# Substitutions in a minibinder modeled against a Streptococcus transposase

The target was a Mutator family transposase from Streptococcus, possibly a single domain of it: MTDGFKGLEQIISQAYSLAKPQRCLIYISRNLASKVKRADRAVILEQFKTIYRAENLEMAVQALEDFIAEWKPKYRKVWRILIIF

The starting design was a 67-residue minibinder: MLEEFRKRAKAMEEEAERQEGKAKREALMDLYDMYFDESYNSKLSPEEKRELKAEYRSTLRKIAALQ

Modelled complex:
């Protein structure tokens, strides 16, 4: 655990989710992985990273929309995991 | 056709505004699904799709604000 990690967490929270701490991102990632087939796990988790690594809210919203467009046809409700937690 | 969709979406938004907390968040997620799905309707013009995109983006910001 480092102090520099706290500063990065704050930036990510402002860019994607102002109320989502680092441990919430871990729980979201595990929940996503548990809801999809093994073949899709790496791809969906990498795409989730683009959301919380976005530099600002507008980019985070766009990344979330891209995520939903990609996965909704195959996993109808998976995107809600990103919001509820 | 879009007019009927907008009436249904407005009714759902009004229902969401009557709710608080978790129930409001869930209703707004249902509204987001409505707008997002309709934005992929091939019968709509590009302008109509852009309008629906603006609506689901606004809805998403409302959902994020409840977090």
């Amino acid at each position: 655990m480092t102090d520099g990690f706290k500063g990065l967490e704050q930036i990510i929270s402002q860019a994607y989710s102002l109320a989502k701490p680092q441990r919430c991102l871990i729980y979201i990632s595990r929940n996503l992985a548990s809801k999809v087939k093994r073949a899709d796990r790496a791809v969906i988790l990498e795409q989730f990273k683009t959301i919380y690594r976005a530099e600002n809210l507008e980019m985070a919203v766009q990344a979330l929309e891209d995520f939903i467009a990609e996965w909704k046809p195959k996993y109808r409700k998976v995107w809600r995991i990103l919001i509820i937690f | 056709m879009l007019e009927e969709f907008r009436k249904r979406a407005k009714a759902m938004e009004e229902e969401a505004e009557r709710q608080e907390g978790k129930a409001k968040r869930e209703a707004l997620m249902d509204l987001y699904d409505m707008y997002f799905d309709e934005s992929y309707n091939s019968k709509l013009s590009p302008e109509e799709k852009r309008e629906l995109k603006a609506e689901y983006r606004s809805t998403l910001r409302k959902i994020a604000a409840l977090q």

The site was largely helical. It combined a nonpolar surface (target Leu57, Val61, Leu64, Ile68, Trp79, Ile83 and Ile84) with basic residues (Lys72, Arg76 and Arg80) and acidic ones (Glu58 and Glu65). The binder met it mainly through helices 2 and 3. All structures and binding outcomes here came from computational prediction, and none was measured in an assay. Each new design was made from, and compared with, the best so far, called the working design.

## Helix 2 and the target's basic patch

Modeling suggested that, upon Asp30→Asn, the binder lost affinity for the target. Asp30 had formed a salt bridge with target Arg80. Asparagine keeps the shape but not the charge, so a weaker attraction may have been responsible, although the variant could not be placed with confidence.

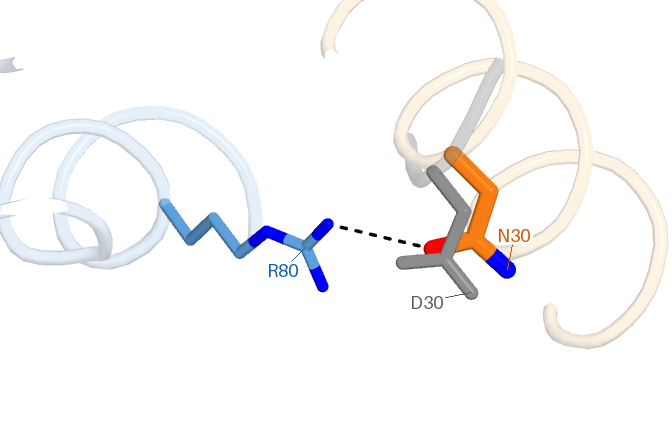
Asp30→Asn beside target Arg80, with the old side chain in gray, the new one in orange and target residues in blue. The close-ups each come from a single predicted structure, whose polar contacts are dashed; the description keeps to bonds found in a majority of the models.

The Asp33→Asn variant was predicted to associate far less readily than the working design. Asp33 had formed salt bridges with target Lys72 and Arg80 and a hydrogen bond with Trp79. No reliable pose emerged, plausibly because a neutral amide could not hold these basic side chains as the carboxylate had.

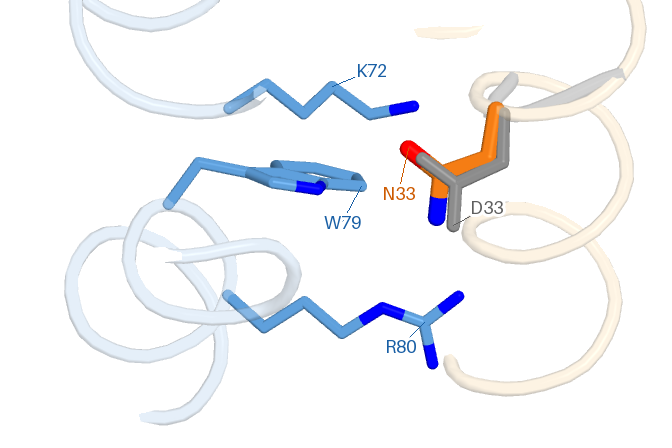
Asp33→Asn, laid onto the earlier design's pose, with target Lys72, Trp79 and Arg80.

The binder with Asp37→Asn was a weaker predicted hit than the working design. Asp37 had paired with target Lys72 and Arg76, and removing its charge left the binding mode uncertain. This patch appeared to favor an acidic partner.

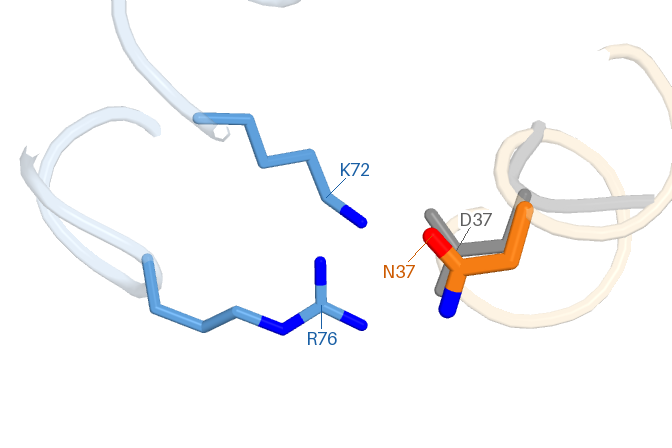
Asp37→Asn, laid onto the earlier design's pose, with target Lys72 and Arg76.

Asp37→Trp also lowered the modeled affinity and gave no dependable pose. A large aromatic ring can lie against lysine or arginine, but it apparently did not replace the salt bridges to target Lys72 and Arg76. The starting design remained the working design.

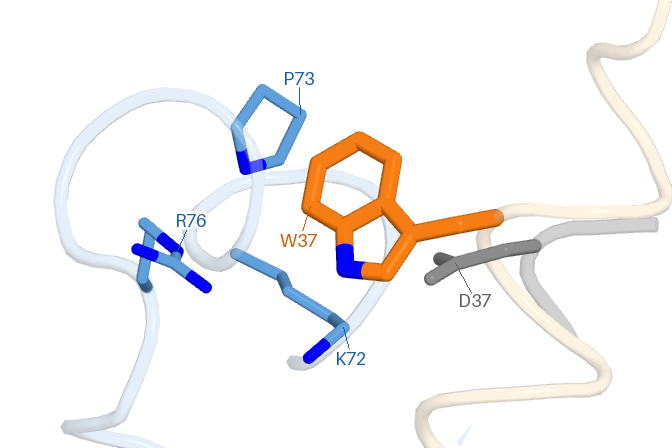
Asp37→Trp with target Lys72, Pro73 and Arg76.

## Helices 2 and 3 from target Glu58 to Ile83

With Tyr32→Ile, the binder was predicted to associate far more readily, and this became the working design. Tyr32 had packed against target Ile68 and Trp79, whereas isoleucine touched only Trp79. Elsewhere, binder Leu60 gained packing on target Glu65, and binder Gln67 on target Ile83. The smaller side chain may have let helix 3 settle more closely against the target.

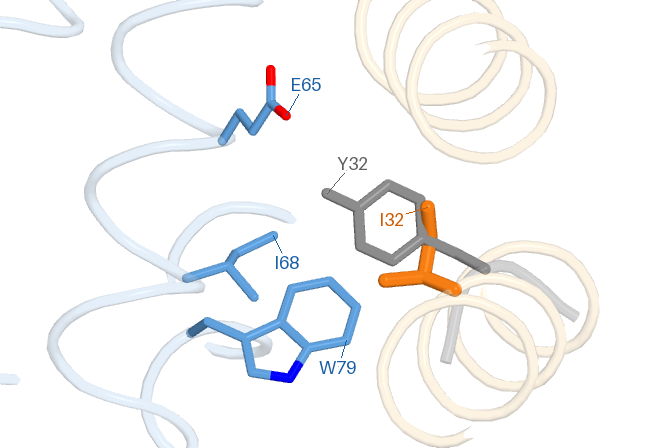
Tyr32→Ile with target Glu65, Ile68 and Trp79.

The binder with Arg61→Gln was a much weaker hit in the predictions. Arg61 had formed a salt bridge with target Glu58; in a shifted pose, glutamine lay against target Gly7. Binder Asp33 gained a hydrogen bond to Trp79, but binder Arg25, Phe36 and Arg57 lost contacts with target Ile83, Lys72 and Gln62, respectively. The arginine may therefore have helped to position the whole binder.

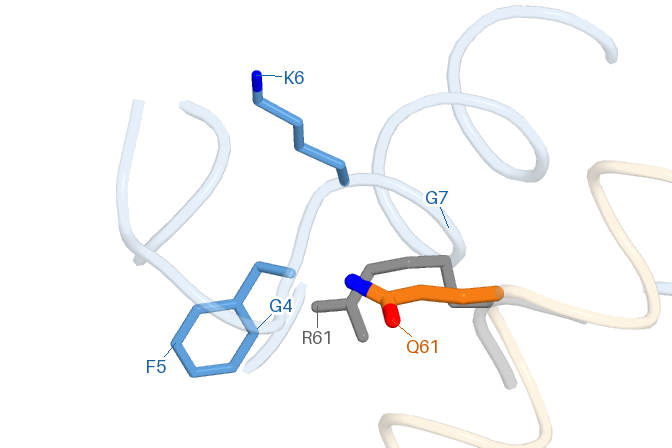
Arg61→Gln, with the old binder laid onto the new pose, near target Gly4, Phe5, Lys6 and Gly7.

Modeling suggested that, upon Arg25→Lys/Asp30→Asn, the binder gained affinity, and both substitutions were carried forward. Lys25 kept the arginine's packing on target Ile83 and added a hydrogen bond to its backbone, despite lying near the like charge of target Lys20. Binder Gln67 lost its own bond to that backbone. Asn30 replaced the salt bridge to target Arg80 with a hydrogen bond. Asp30→Asn alone had been unfavorable, but that design still contained Tyr32, so the gain could not be assigned to either substitution.

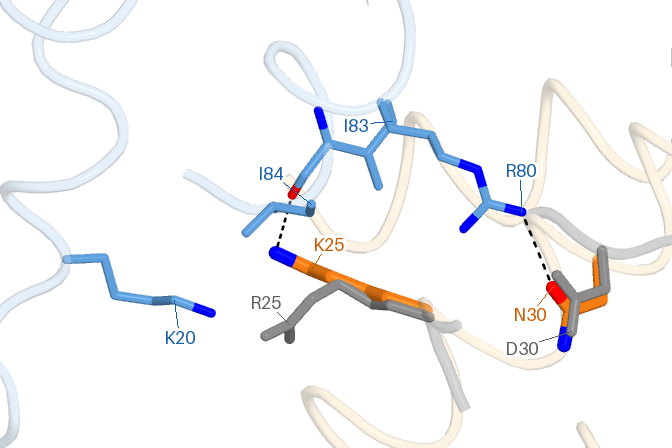
Arg25→Lys/Asp30→Asn with target Lys20, Arg80, Ile83 and Ile84.

The Asp33→Glu variant was expected to associate far less readily than the working design, and its placement was uncertain. Glutamate kept the charge that had engaged target Lys72 and Arg80 but extended it by a methylene group. Together with the asparagine result, this suggested that the position required both a negative charge and a short reach.

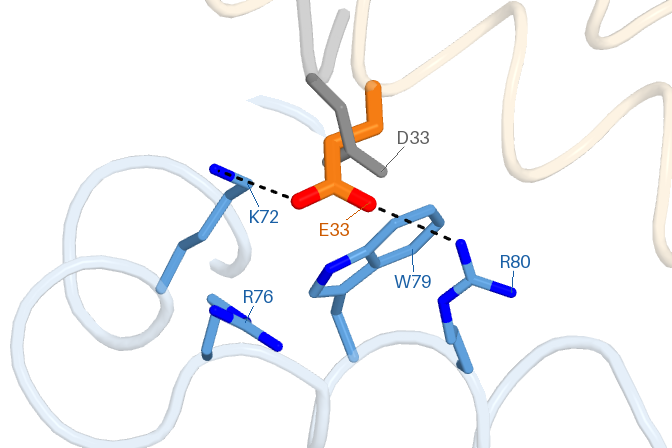
Asp33→Glu with target Lys72, Arg76, Trp79 and Arg80.

The binder with Lys53→Tyr/Arg61→Leu was a far weaker predicted hit, with no reliable pose. Lys53 had formed a salt bridge with target Glu65, while Arg61 had paired with target Glu58 and packed on Leu57 and Val61. Removing positive charge opposite these glutamates was a plausible cause, though the share of each substitution was unresolved.

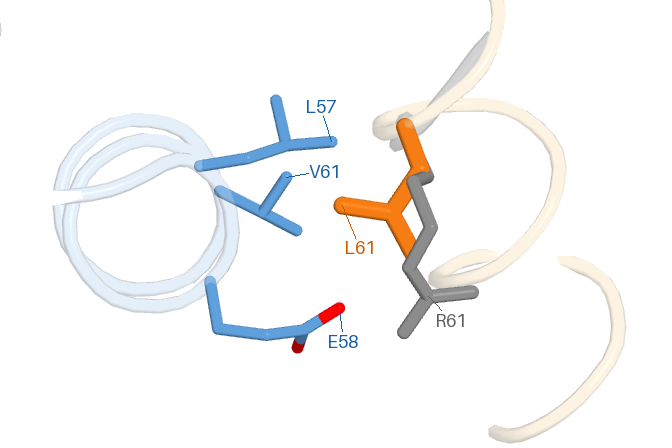
Arg61→Leu from the double variant, laid onto the earlier design's pose, with target Leu57, Glu58 and Val61.

## The surface around target Ile83

Leu66→Trp caused a large loss of modeled affinity. Leu66 had made no consistent target contact, whereas tryptophan packed on target Phe85, as binder Gln67 now did too. However, binder Lys25 lost its hydrogen bond to the Ile83 backbone and binder Asn30 its bond to Arg80. Although Lys25 also moved clear of target Lys20, the new packing seemed to come at the expense of helix 2.

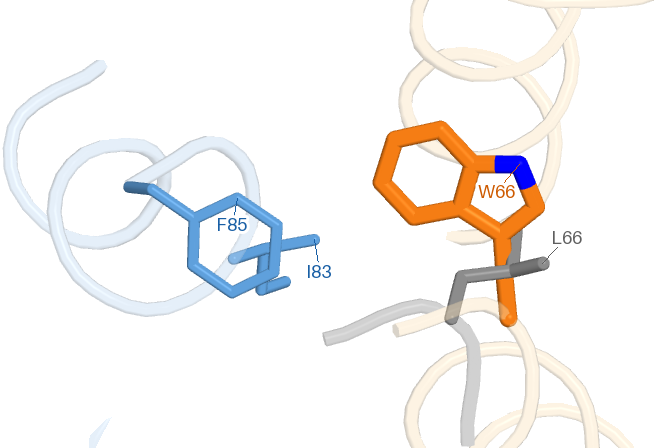
Leu66→Trp, with the old binder laid onto the new pose, beside target Ile83 and Phe85.

The Gln67→Tyr variant was predicted to associate much less readily. The terminal glutamine had hydrogen-bonded to the backbone of target Leu82 and packed on Ile83. Tyrosine kept the bond but lost the packing without finding a replacement, and binder Asp37 lost its salt bridge to target Arg76. These changes only partly explained so large an effect.

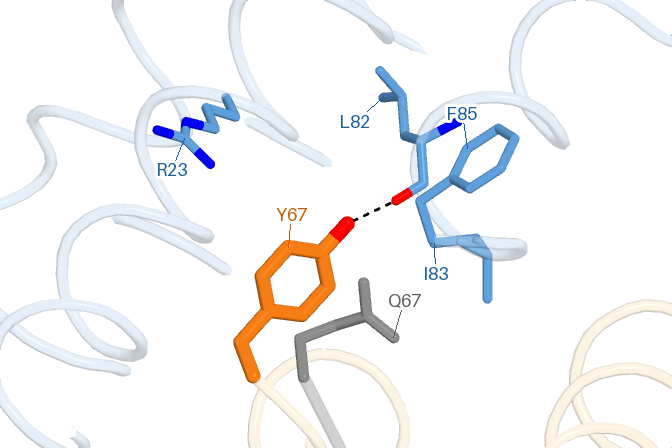
Gln67→Tyr with target Arg23, Leu82, Ile83 and Phe85.

The binder with Met29→Gly was a comparable hit in the predictions and was not carried forward. Methionine had packed on target Trp79, Arg80, Ile83 and Ile84; glycine only grazed Trp79, Arg80 and Ile83. Binder Lys25 also lost its hold on Ile83, and Asp37 its salt bridge to Arg76. New hydrogen bonds, from binder Glu26 to Arg80 through the backbone and from Asp33 to Trp79, may have compensated. Extensive contact thus did not make the methionine indispensable.

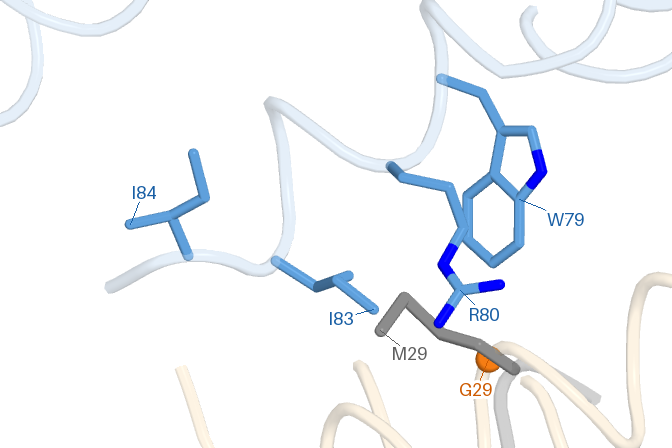
Met29→Gly with target Trp79, Arg80, Ile83 and Ile84.

## Helix 3 and the binder's C-terminus

Modeling suggested that, upon Ala64→Leu, the binder gained affinity, and this became the working design. Alanine had scarcely reached target Leu57 and Val61. Leucine packed on these and on target Ala60 and Leu64, probably filling unused space over a nonpolar patch. Binder Leu60 gained packing on Val61, Asp37 switched its salt bridge from target Arg76 to Lys72, and binder Arg57 lost packing on Gln62.

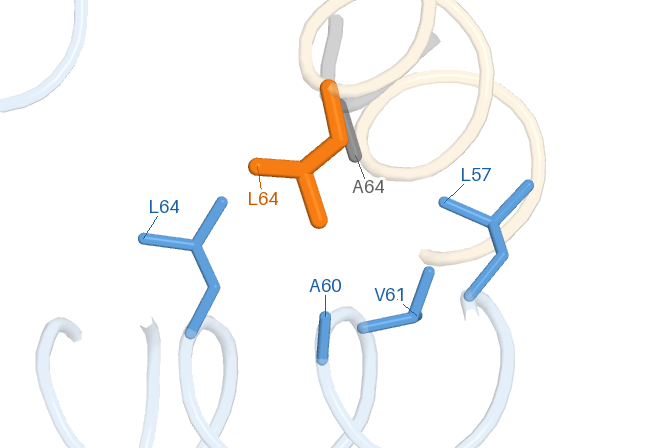
Binder Ala64→Leu with target Leu57, Ala60, Val61 and Leu64.

The Leu60→Tyr variant was predicted to associate far less readily. Like leucine, tyrosine packed on target Val61, Leu64 and Glu65. Binder Arg57 lost packing on Glu65, while binder Leu64 reached target Tyr16 and Gln67 bonded to the Ile83 backbone. The contacts did not account for the size of the loss, although the bulkier ring may have fitted poorly.

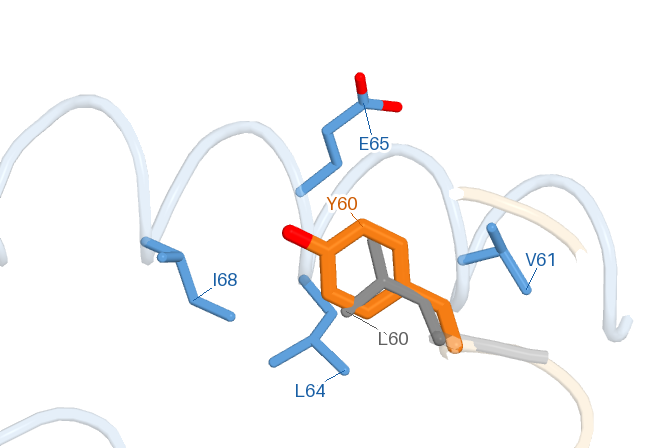
Leu60→Tyr with target Val61, Leu64, Glu65 and Ile68.

The binder with Gln67→Trp was predicted to be a hit comparable to the working design, which was retained. Tryptophan preserved the bond to the target Leu82 backbone and the packing on Ile83, and also reached target Lys20, Phe48, Ile51 and Tyr52. Keeping Ile83 may have distinguished it from tyrosine, but the contacts did not explain why the added surface brought no gain.

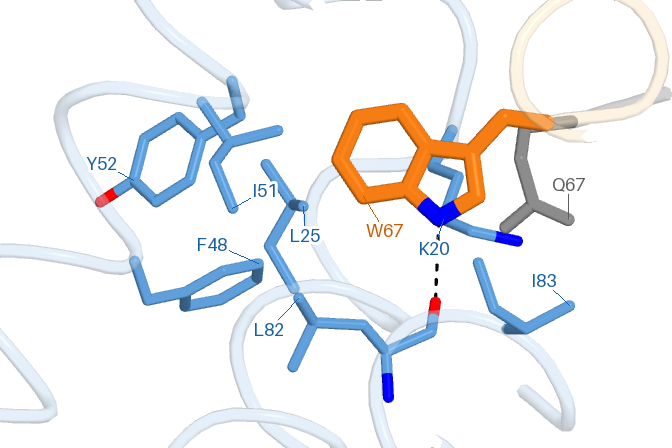
Gln67→Trp with target Lys20, Leu25, Phe48, Ile51, Tyr52, Leu82 and Ile83.

Leu60→Gln sharply reduced the computed affinity and left no trustworthy pose. A polar amide was probably a poor substitute for leucine against target Val61 and Leu64. Taken with the tyrosine result, this pointed to a need for a nonpolar side chain of moderate size.

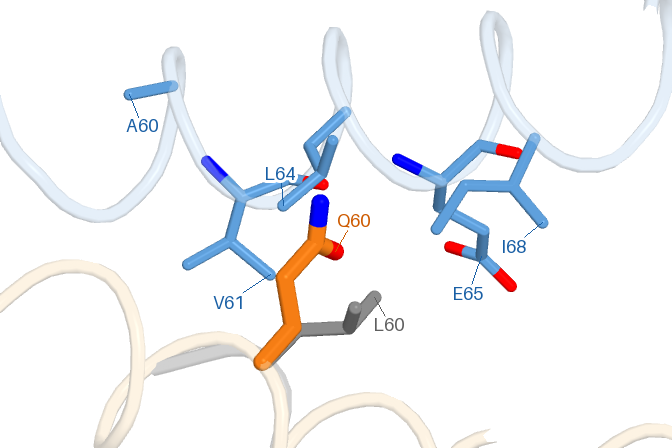
Leu60→Gln, laid onto the earlier design's pose, with target Ala60, Val61, Leu64, Glu65 and Ile68.

The Tyr56→Lys/Leu64→Thr variant was predicted to associate about as readily as the working design and was not adopted. Lys56 kept the tyrosine's packing on target Glu65 and added a salt bridge to it. Thr64 still touched target Leu57 and Val61 but no longer reached target Ala60 or Leu64. Other contacts rearranged: binder Leu60 left Val61, for example, and Asp33 bonded to Trp79. The new charge pair may have offset the reduced packing, but neither substitution was tested alone.

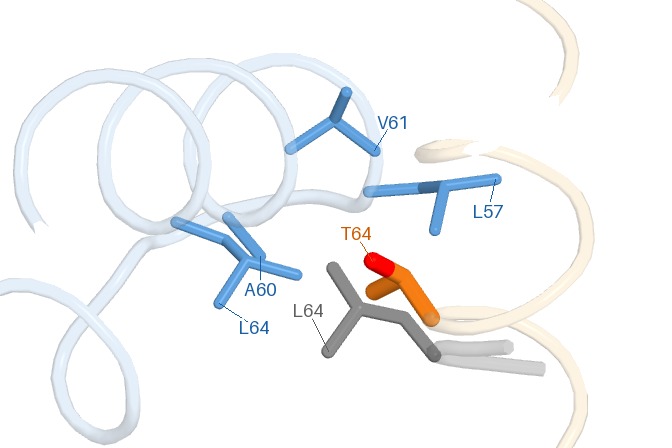
Binder Leu64→Thr from the double variant, with target Leu57, Ala60, Val61 and Leu64.

## The interface as a whole

The best design carried Arg25→Lys/Asp30→Asn/Tyr32→Ile/Ala64→Leu. It had a confidently modeled interface and was predicted to bind far better than the start.

Its sequence was: MLEEFRKRAKAMEEEAERQEGKAKKEALMNLIDMYFDESYNSKLSPEEKRELKAEYRSTLRKILALQ

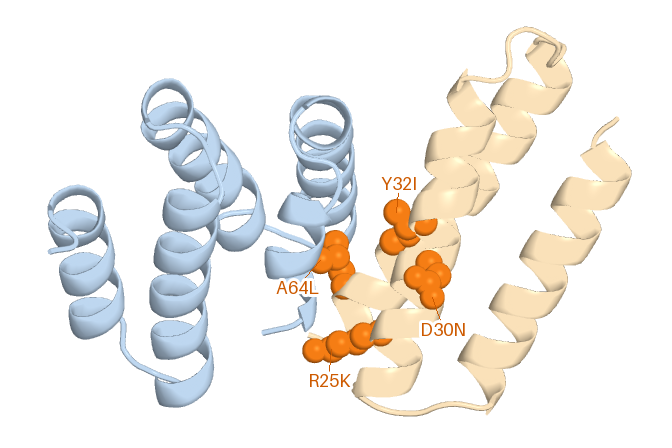
The final complex, with the target in pale blue, the binder in pale orange and side chains that differ from the start as orange spheres.

On binder helix 2, the predictions favored acidic residues facing the target's basic patch: specifically aspartate at 33, against Lys72 and Arg80, and aspartate over asparagine or tryptophan at 37. Isoleucine was strongly preferred to tyrosine at 32, against target Trp79. Lys25 and Asn30 were favored as a pair, hydrogen-bonding to the target's Ile83 backbone and Arg80, while Met29 appeared replaceable.

On helix 3, the predictions favored leucine at binder positions 60 and 64, covering the nonpolar patch around target Val61 and Leu64. Arginine was preferred at 61, although in the final model it packed on target Leu57 and Val61 without its earlier salt bridge to Glu58. At the terminus, glutamine and tryptophan served about equally, each engaging target Leu82 and Ile83.

The predictions argued against neutralizing or lengthening binder Asp33, placing tyrosine or glutamine at 60, and removing the basic side chains facing the target's glutamates. Tryptophan at 66 and tyrosine at 67 were also disfavored. Added bulk improved predicted binding where leucine replaced alanine over the nonpolar patch, but none of the designs that introduced an aromatic ring improved on the working design.